# Substitutions in a minibinder against ribosomal RNA small subunit methyltransferase I

The target is ribosomal RNA small subunit methyltransferase I from Eubacteriales.

Target sequence: MPGTLYLVSTPIGNDGDITLRAIKTLSDVDFIACEHIKAANVLLRRLSIEKPIIECFGSNRLQITKQIMTRLNQGESCALISDAGSPAIADPGEYYVRACLALGIRVVSVPGPCAAIAALTVSGLQTGRFTFEGFLSKAKKSRYEHLEGLKNERRTMIFYEVSRKLKATIADMSDAFGDRKVIILRDLTKPGEDCFSTTLFNAKSKYDKPAKGEYVLVVEGYTD

Starting binder sequence: GKDRELLREFKEFLRENGITLKEFLRSFNSGRDDDPFDLLIAFLAEQMPGADPDDEEDRKRFREAFDRMLDALDEQLEEDEEDEEDER

Computed backbone of the complex, before any changes:
């Protein structure tokens, strides 16, 4: 009988957000697959968990896939974690999930923190239908095509961004969408977290030199 | 052996999809692109026509074929990397 792959959500900035089920799962699996081993070690040390760890992000995906899948096929259990939040959301976990499903290996969600959902729920924008757009491409053509494709999107749109690109992203969104309500959240769940409700046009001056941090933008969809 | 035969059939499958094995290995190993992974899964499904996804023996054979294919691809990647180093 093959083993089980657990997708384990982890904190995005506040250690108190780890679930009891996440702690138990990480303690009980045979090994942990992680995005970056330094981030995983910080988390596991705080939880007093010792487990074999495989770093599954990087250039040697074939060999890493072979290691993980061979152990799962032999009946071992694996917990997949990203650096923060819910694995397979804006990270490499999606293809391990597809591989496991194709091979008949059980996949189990251990739910928990997700920055996109946390931002959406406090945004004041509609939550019944939304898109998750992730990070925009570094390539100018791809960024333009992505944003232009969303010009008439009626659902609330969620983007991730880093401080150094935030100014450019707000400008590009203003050009593509025109003026929209936007909620800009920085460092969600951390002591210095910030939530600023504004419009894309007003945001240009506010974020000319944005504070360092990790950002989520929740952008109002198109209205007639 | 069986692994060589399976790899030869995979090369033909890739050719029918307009891809060389070398391109497949580079794309699979270097990025987050999932198309090469999906091609591997599709190929293995074609190798087992009539397999019942709910039958444990068929699922076991599929997992074993997947493992053998990963081994063969990994060996091919090591051979290609060694050939490139020798050419320098």
């Amino acid at each position: 009988m093959p083993g089980t792959l657990y997708l384990v959500s982890t904190p995005i900035g506040n250690d108190g957000d780890i679930t009891l089920r996440a702690i138990k799962t990480l303690s009980d699996v045979d090994f942990i697959a992680c995005e970056h081993i330094k981030a995983a070690n910080v988390l596991l040390r705080r939880l007093s968990i010792e487990k074999p760890i495989i770093e599954c992000f990087g250039s040697n995906r074939l060999q890493i896939t072979k290691q993980i899948m061979t152990r799962l096929n032999q009946g071992e259990s694996c917990a997949l974690i990203s650096d923060a939040g819910s694995p397979a959301i804006a990270d490499p976990g999606e293809y391990y999930v597809r591989a496991c499903l194709a091979l008949g290996i059980r996949v189990v969600s251990v739910p928990g923190p997700c920055a996109a959902i946390a931002a959406l729920t406090v945004s004041g924008l509609q939550t019944g239908r939304f898109t998750f757009e992730g990070f925009l491409s570094k390539a100018k053509k791809s960024r333009y095509e992505h944003l232009e494709g969303l010009k008439n999107e009626r659902r609330t749109m969620i983007f991730y961004e880093v401080s150094r690109k935030l100014k450019a992203t707000i400008a590009d969104m203003s050009d593509a969408f025109g003026d929209r309500k936007v909620i800009i959240l920085r460092d969600l769940t951390k002591p210095g977290e910030d939530c600023f409700s504004t419009t894309l046009f007003n945001a240009k001056s506010k974020y000319d030199k944005p504070a360092k941090g990790e950002y989520v933008l929740v952008v109002e969809g198109y209205t007639d | 052996g069986k692994d060589r035969e399976l790899l030869r059939e995979f090369k033909e499958f890739l050719r029918e999809n307009g891809i060389t094995l070398k391109e497949f290995l580079r794309s699979f190993n270097s990025g987050r692109d999932d198309d090469p992974f999906d091609l591997l899964i599709a190929f293995l499904a074609e190798q087992m026509p009539g397999a019942d996804p709910d039958d444990e023996e068929d699922r076991k054979r599929f997992r074993e074929a997947f493992d053998r294919m990963l081994d063969a691809l990994d060996e091919q990647l090591e051979e290609d990397e060694e050939d490139e180093e020798d050419e320098r």

All structures and changes in binding described here come from computation, not from measurement.

## Binder helices 3 and 4

The predicted binding outcome for R59M with D74E, relative to the starting design, is a large gain. The starting design cannot be placed on the target with confidence, so there are no earlier contacts to compare. In the mutant, both residues reach the target from helix 4: M59 packs on target L103, while E74 lies against target K66 and forms a salt bridge with it. Methionine plausibly suits a leucine neighbour better than charged arginine does, and glutamate reaches farther than aspartate, but their contributions cannot be separated. This mutant becomes the working design.

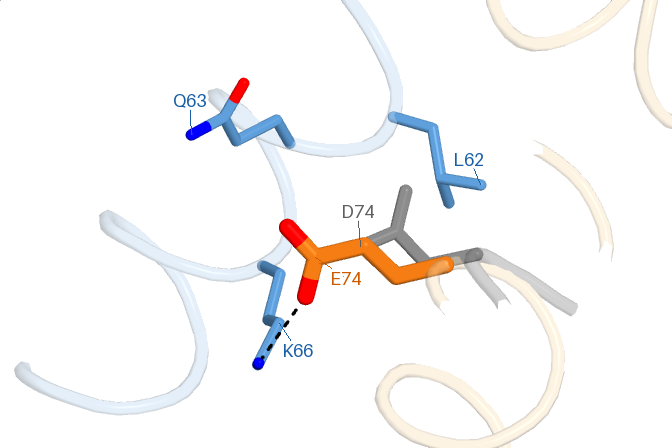
D74E near target L62, Q63 and K66, with the old side chain in gray, the new one in orange and target residues in blue. Only one of the repeated predictions is pictured each time, with dashes for its possible hydrogen bonds; the text goes by what most predictions agree on, which may be fewer bonds.

The mutant combining D33S, F37Q, I41F and D71N looks like an improvement in predicted binding. In helix 3, F37 lies against target T65, Y95, Y96 and A99. Q37 keeps the packing on Y95 and A99 and adds hydrogen bonds to Y95, including its backbone. The larger F41 extends the isoleucine's contact with target A102 and L103 to A99. N71 replaces a salt bridge to target K66 with a hydrogen bond, loop residue 33 goes from no steady contact to grazing target R61, and binder L70 gains packing on target T65. Better polar pairing and fuller hydrophobic cover may both contribute. All four substitutions are carried forward.

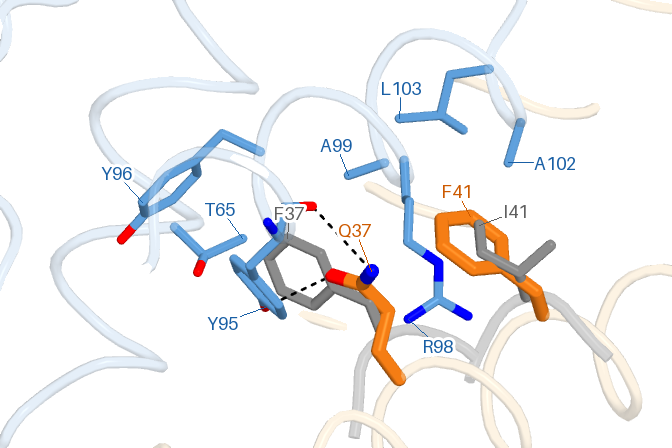
F37Q and I41F with target T65, Y95, Y96, R98, A99, A102 and L103.

For F41Q, R63V, L73F and E74Y together, predicted binding is much lower, and no reliable pose emerges. The substitutions put a polar amide against target A99, A102 and L103, remove the salt bridge to target K66 and enlarge the residue touching target L62. Valine also lacks the reach of R63, which packs on target P2, N73 and L103 and hydrogen-bonds to the L103 backbone. Any of these could be responsible, and the working design is unchanged.

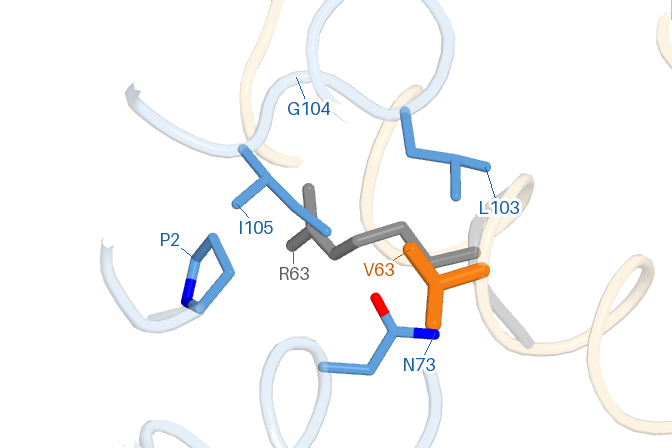
R63V, laid onto the earlier design's pose, with target P2, N73, L103, G104 and I105.

Computed for M59I with F62L: essentially unaltered binding. Both helix 4 positions still pack on target L103, and I59 also reaches target G104, while binder E74 loses its packing on target K66. This patch appears to accept more than one set of hydrophobic side chains. The working design keeps M59 and F62.

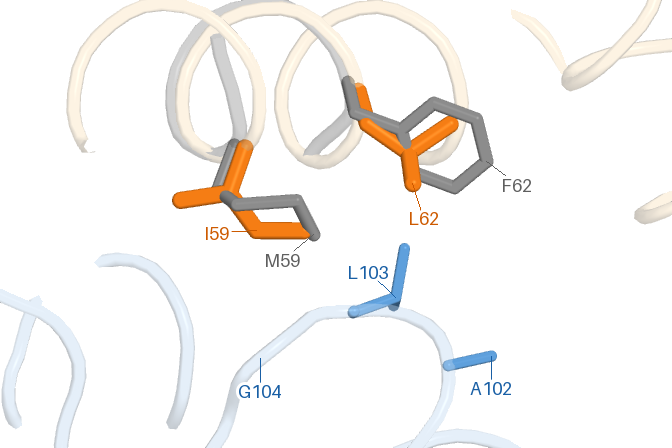
M59I and F62L with target A102, L103 and G104.

## Binder helix 2 and the other contact sites

Against the working design, the predicted outcome for F28Q, Q37S, D67E and E74D is a large loss. Like the phenylalanine, Q28 packs on target R61 and L62, and it adds a backbone hydrogen bond to R61, but binder N29 loses its bonds to the backbone of those residues. S37 still touches target Y95 without hydrogen-bonding to it. D74 only brushes target Q63 and K66, giving up the salt bridge, whereas E67 preserves the hydrogen bond to target N73. The shorter side chains at 37 and 74 probably fall short of their partners. New contacts, including a salt bridge from binder D35 to target R61, evidently do not compensate.

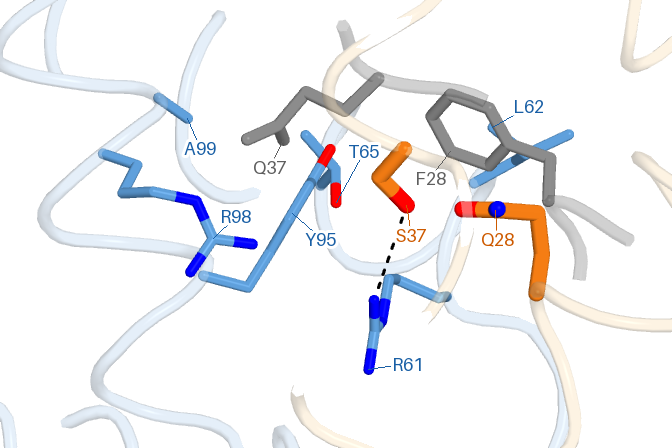
F28Q and Q37S with target R61, L62, T65, Y95, R98 and A99.

The F28Y, D38K, R63Q and N71H mutant looks like a large step backward in the prediction, with no dependable placement on the target. D38 forms a salt bridge with target R98 in the working design, so lysine there would set like charges together. The mutant also loses the long arginine at 63, adds a hydroxyl to the ring on target R61 and L62, and replaces the amide that bonds to target K66. Charge reversal is a plausible cause, though it is not tested alone.

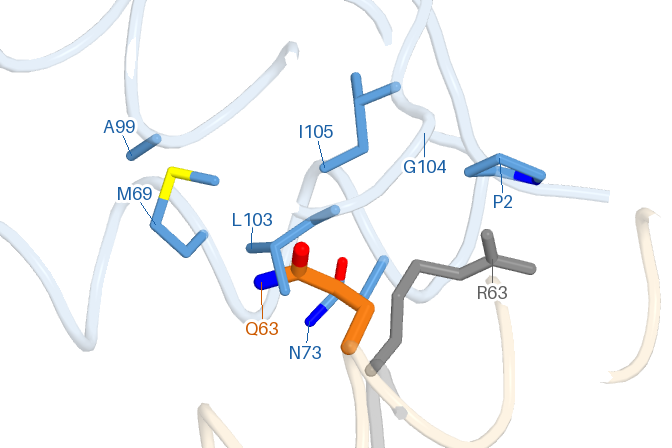
R63Q, laid onto the earlier design's pose, with target P2, M69, N73, A99, L103, G104 and I105.

For F28S, G31M, S33E and Q37T, computed binding is far lower, and the pose is again uncertain. Serine offers little of the surface that F28 lays on target R61 and L62, and threonine may be too short to reproduce the hydrogen bonds from Q37 to target Y95. Loop residues G31 and S33 only skim target R61, so their contacts say little about the effect of enlarging them.

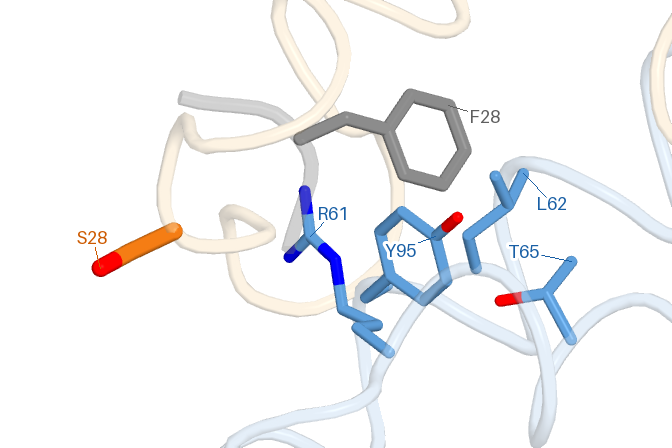
F28S, laid onto the earlier design's pose, with target R61, L62, T65 and Y95.

Computed for G31E, R63I, D67Q and E74Y: much weaker binding, without a trustworthy pose. The isoleucine side chain cannot donate the hydrogen bond that R63 makes to the backbone of target L103, and tyrosine cannot form a salt bridge with target K66. The mutant also alters the partner of target N73 at position 67 and replaces a flexible loop glycine. The loss cannot be assigned to any one change.

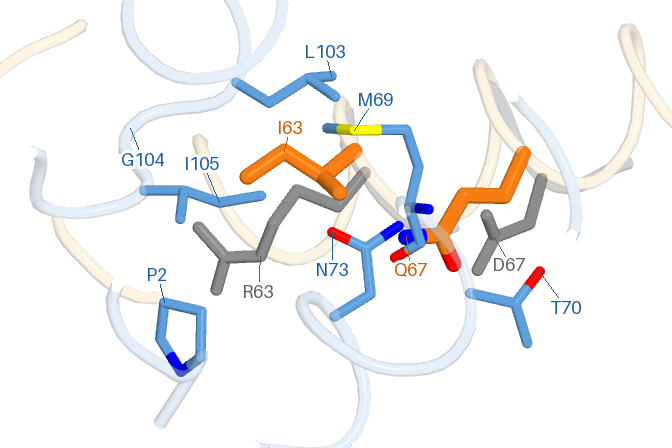
R63I and D67Q, laid onto the earlier design's pose, with target P2, M69, T70, N73, L103, G104 and I105.

## The middle of binder helix 4

The predicted outcome for F66V alone, compared with the working design, is a large loss, and the binder no longer settles into a convincing pose. F66 packs on target M69 and L103. Valine is also hydrophobic, but it is much smaller and less favourable in a helix. The position therefore seems to need more than hydrophobic character, most likely the reach of an aromatic ring.

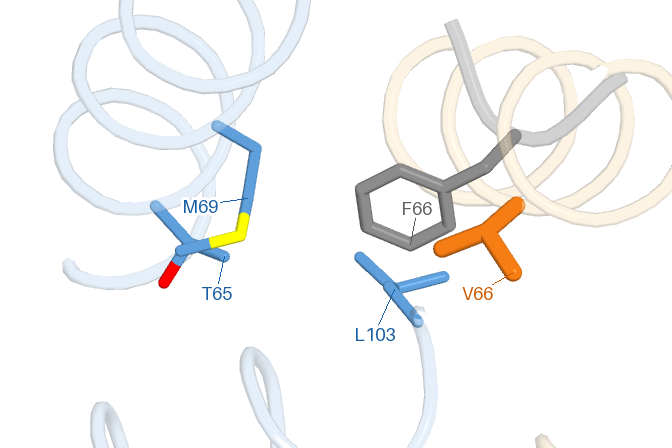
F66V with target T65, M69 and L103.

The D67L mutant looks like a large improvement in modelled binding. The aspartate hydrogen-bonds to target N73, whereas leucine packs across target M69, T70 and N73. Binder R63 now hydrogen-bonds to N73 instead and also packs on target I105, and binder F66 gains contact with target T65. The likely explanation is that leucine covers nonpolar surface that a carboxylate suits poorly, while N73 still has a polar partner. D67L joins the working design.

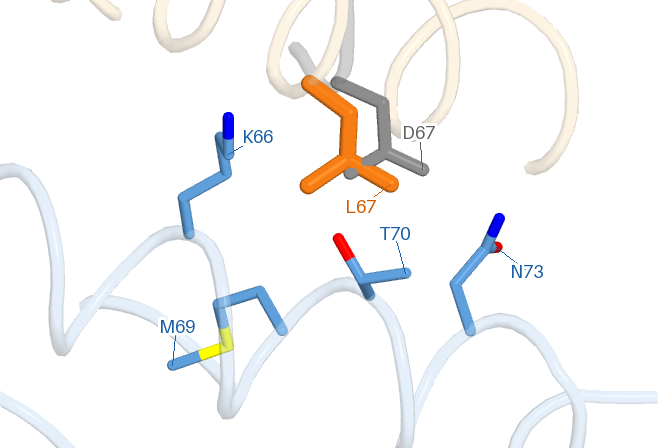
D67L with target K66, M69, T70 and N73.

For D34P with L67M, predicted binding is much lower. D34 in helix 3 packs on target Y95 and R98 and forms a salt bridge with R98, despite lying near the like charge of target E94. Proline makes no steady contact. M67 packs on target K66, M69 and T70 but no longer on N73. Binder R63 loses its bond to target N73, and binder Q37 and F66 lose packing on target Y95 and M69, respectively. Binder G31 and D35 make new contacts, but these apparently cannot offset disruption along both helices.

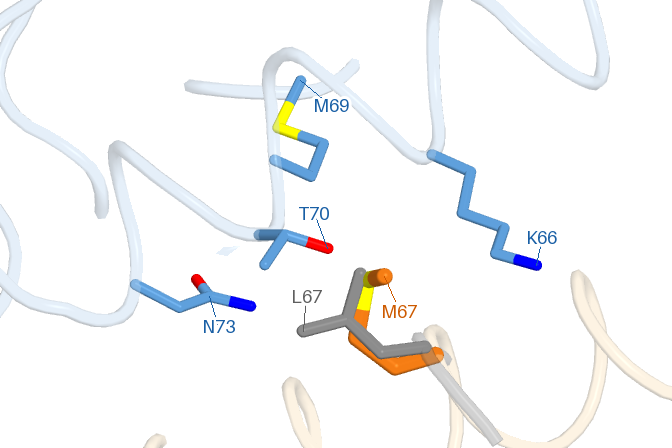
L67M with target K66, M69, T70 and N73.

Computed for F62I with R63K: much weaker binding. I62 hardly reaches target L103, on which F62 packs. K63 still lies against target N73 and L103, but it loses the arginine's hydrogen bonds to them and its packing on target P2 and I105. Binder E56 and L70 also lose contact with target M1 and L62, respectively. Positive charge alone seems not to substitute for the broad guanidinium group, although I62 may share responsibility.

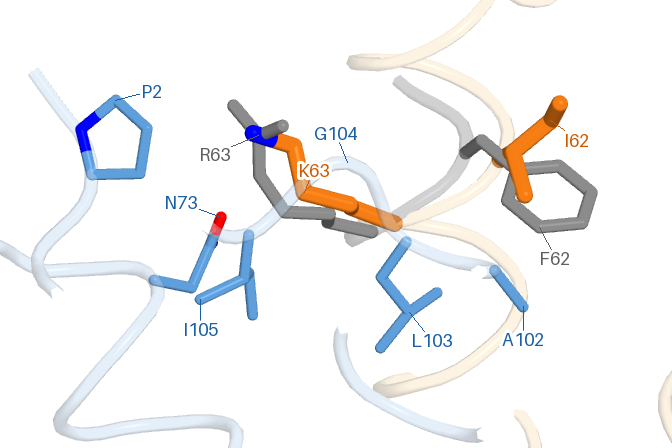
R63K and F62I with target P2, N73, A102, L103, G104 and I105.

With the working design as reference, the predicted outcome for S33T with L67P is a large loss. T33 gives up only a marginal contact with target R61. P67 merely grazes target K66, T70 and N73, in place of the leucine's packing on M69, T70 and N73, and binder R63 loses its hydrogen bonds to target N73 and the L103 backbone. Proline lacks a backbone NH and probably distorts helix 4 where it meets the target.

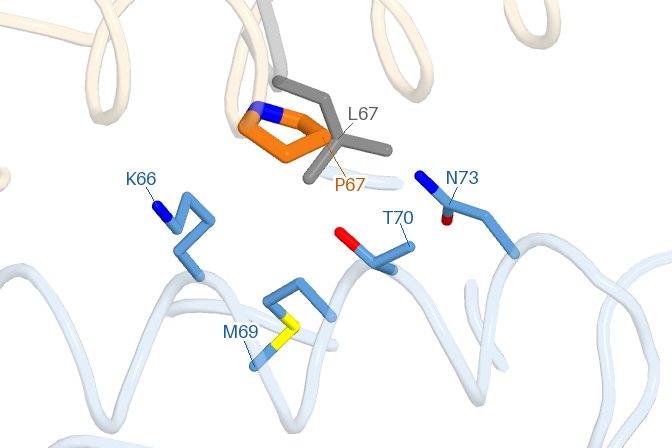
L67P with target K66, M69, T70 and N73.

In the prediction, the F66Q and L73W mutant looks like a large step backward. Q66 retains contact with target L103 but not with T65 or M69. W73 packs on target L62 as the leucine does, and binder E56 loses contact with target M1. The result agrees with F66V in suggesting that position 66 needs a large ring, though the bulky tryptophan could also matter.

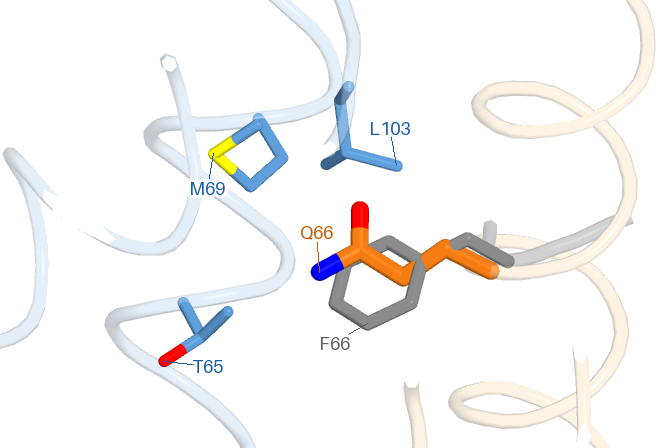
F66Q with target T65, M69 and L103.

For F66Y with L70M, predicted binding is higher. Y66 keeps an aromatic ring on target M69 and L103 while losing contact with T65. M70 packs on target L62, T65 and K66, just as the leucine does. Elsewhere, binder N29 gains packing on target N60, binder L73 loosens from target L62, and binder Q37 loses its packing on target A99 and its bond to the Y95 backbone. These contacts do not readily explain the gain. Both substitutions are carried forward.

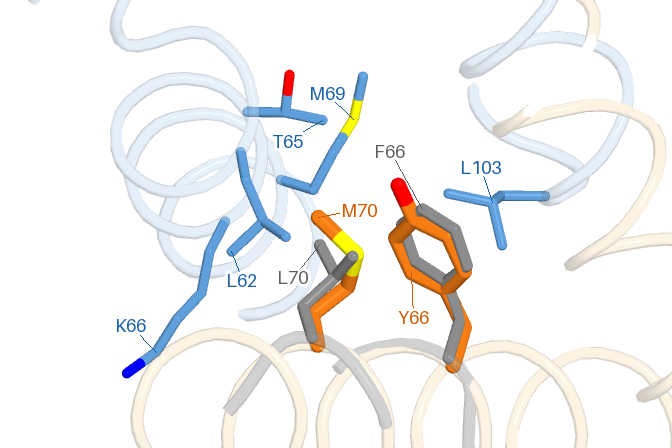
L70M and F66Y with target L62, T65, K66, M69 and L103.

## Polar positions along the binder

Computed for N29Q, D38Y, R63E and L73I: much weaker binding, with no well-defined pose. N29 hydrogen-bonds to the backbone of target R61 and L62, a geometry that a longer amide may not match. Tyrosine removes the salt bridge to target R98, and glutamate cannot donate the hydrogen bonds that R63 makes to target N73 and L103. L73 has only slight contact with target L62 to lose. The combined loss of polar anchors is a reasonable explanation.

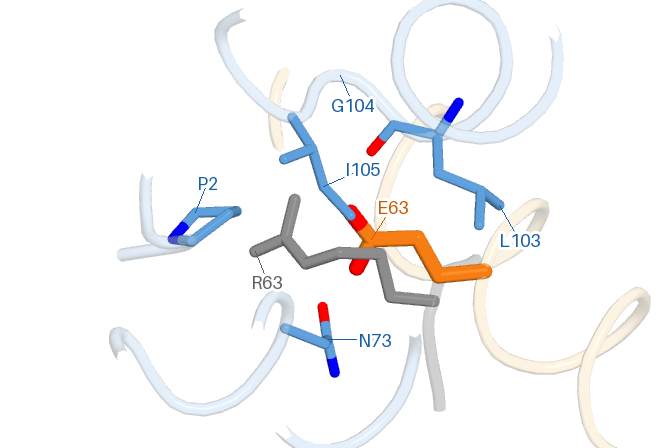
R63E with target P2, N73, L103, G104 and I105.

The predicted outcome for E78K, relative to the working design, is no appreciable change. Neither side chain at this helix 4 position makes steady contact with the target, which probably explains why charge reversal is tolerated. Binder D34 no longer sits close to target E94, with no evident benefit. E78 is retained.

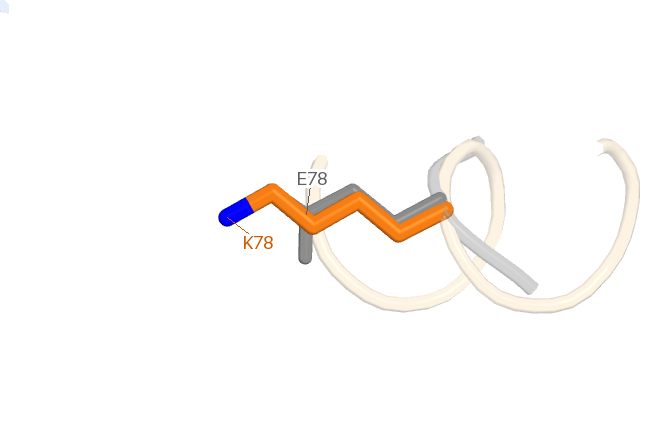
E78K, with no target residue close enough to be drawn.

## The interface as a whole

The best design is the one obtained with F66Y and L70M, which also carries D33S, F37Q, I41F, R59M, D67L, D71N and D74E. It has a confidently modelled interface and is predicted to bind far better than the starting design.

Final binder sequence: GKDRELLREFKEFLRENGITLKEFLRSFNSGRSDDPQDLLFAFLAEQMPGADPDDEEDMKRFREAYLRMMNALEEQLEEDEEDEEDER

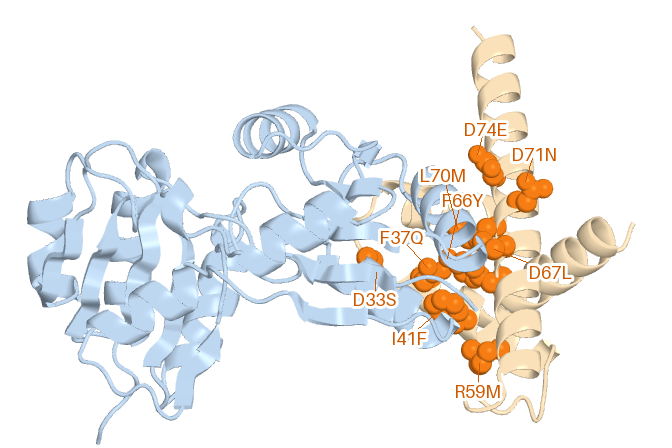
The whole final complex, with the target in pale blue, the binder in pale orange and side chains that differ from the start as orange spheres.

The predictions favor hydrophobic cover of target L103 and its surroundings by binder F41, M59, F62 and an aromatic residue at 66, continued by L67 over target M69, T70 and N73. Single substitutions support the aromatic at 66 and the leucine at 67 most directly, while 59 and 62 tolerate isoleucine and leucine as a pair. Binder M70 and F28 extend the packing to target L62.

Around this core, the predictions favor polar side chains matched in length and charge. Binder R63 bonds to target N73 and the L103 backbone, N29 to the backbone of target R61 and L62, and Q37 to target Y95. Binder D34 and D38 pair with target R98, D34 also pairs with target R61, and N71 and E74 engage target K66. Every mutant that replaces R63, F28 or E74 fares much worse, although each also carries other substitutions. The predictions argue against a small or non-aromatic residue at 66, a charged residue or proline at 67, shortened polar contacts, and removal of the acidic groups facing target R98 and K66.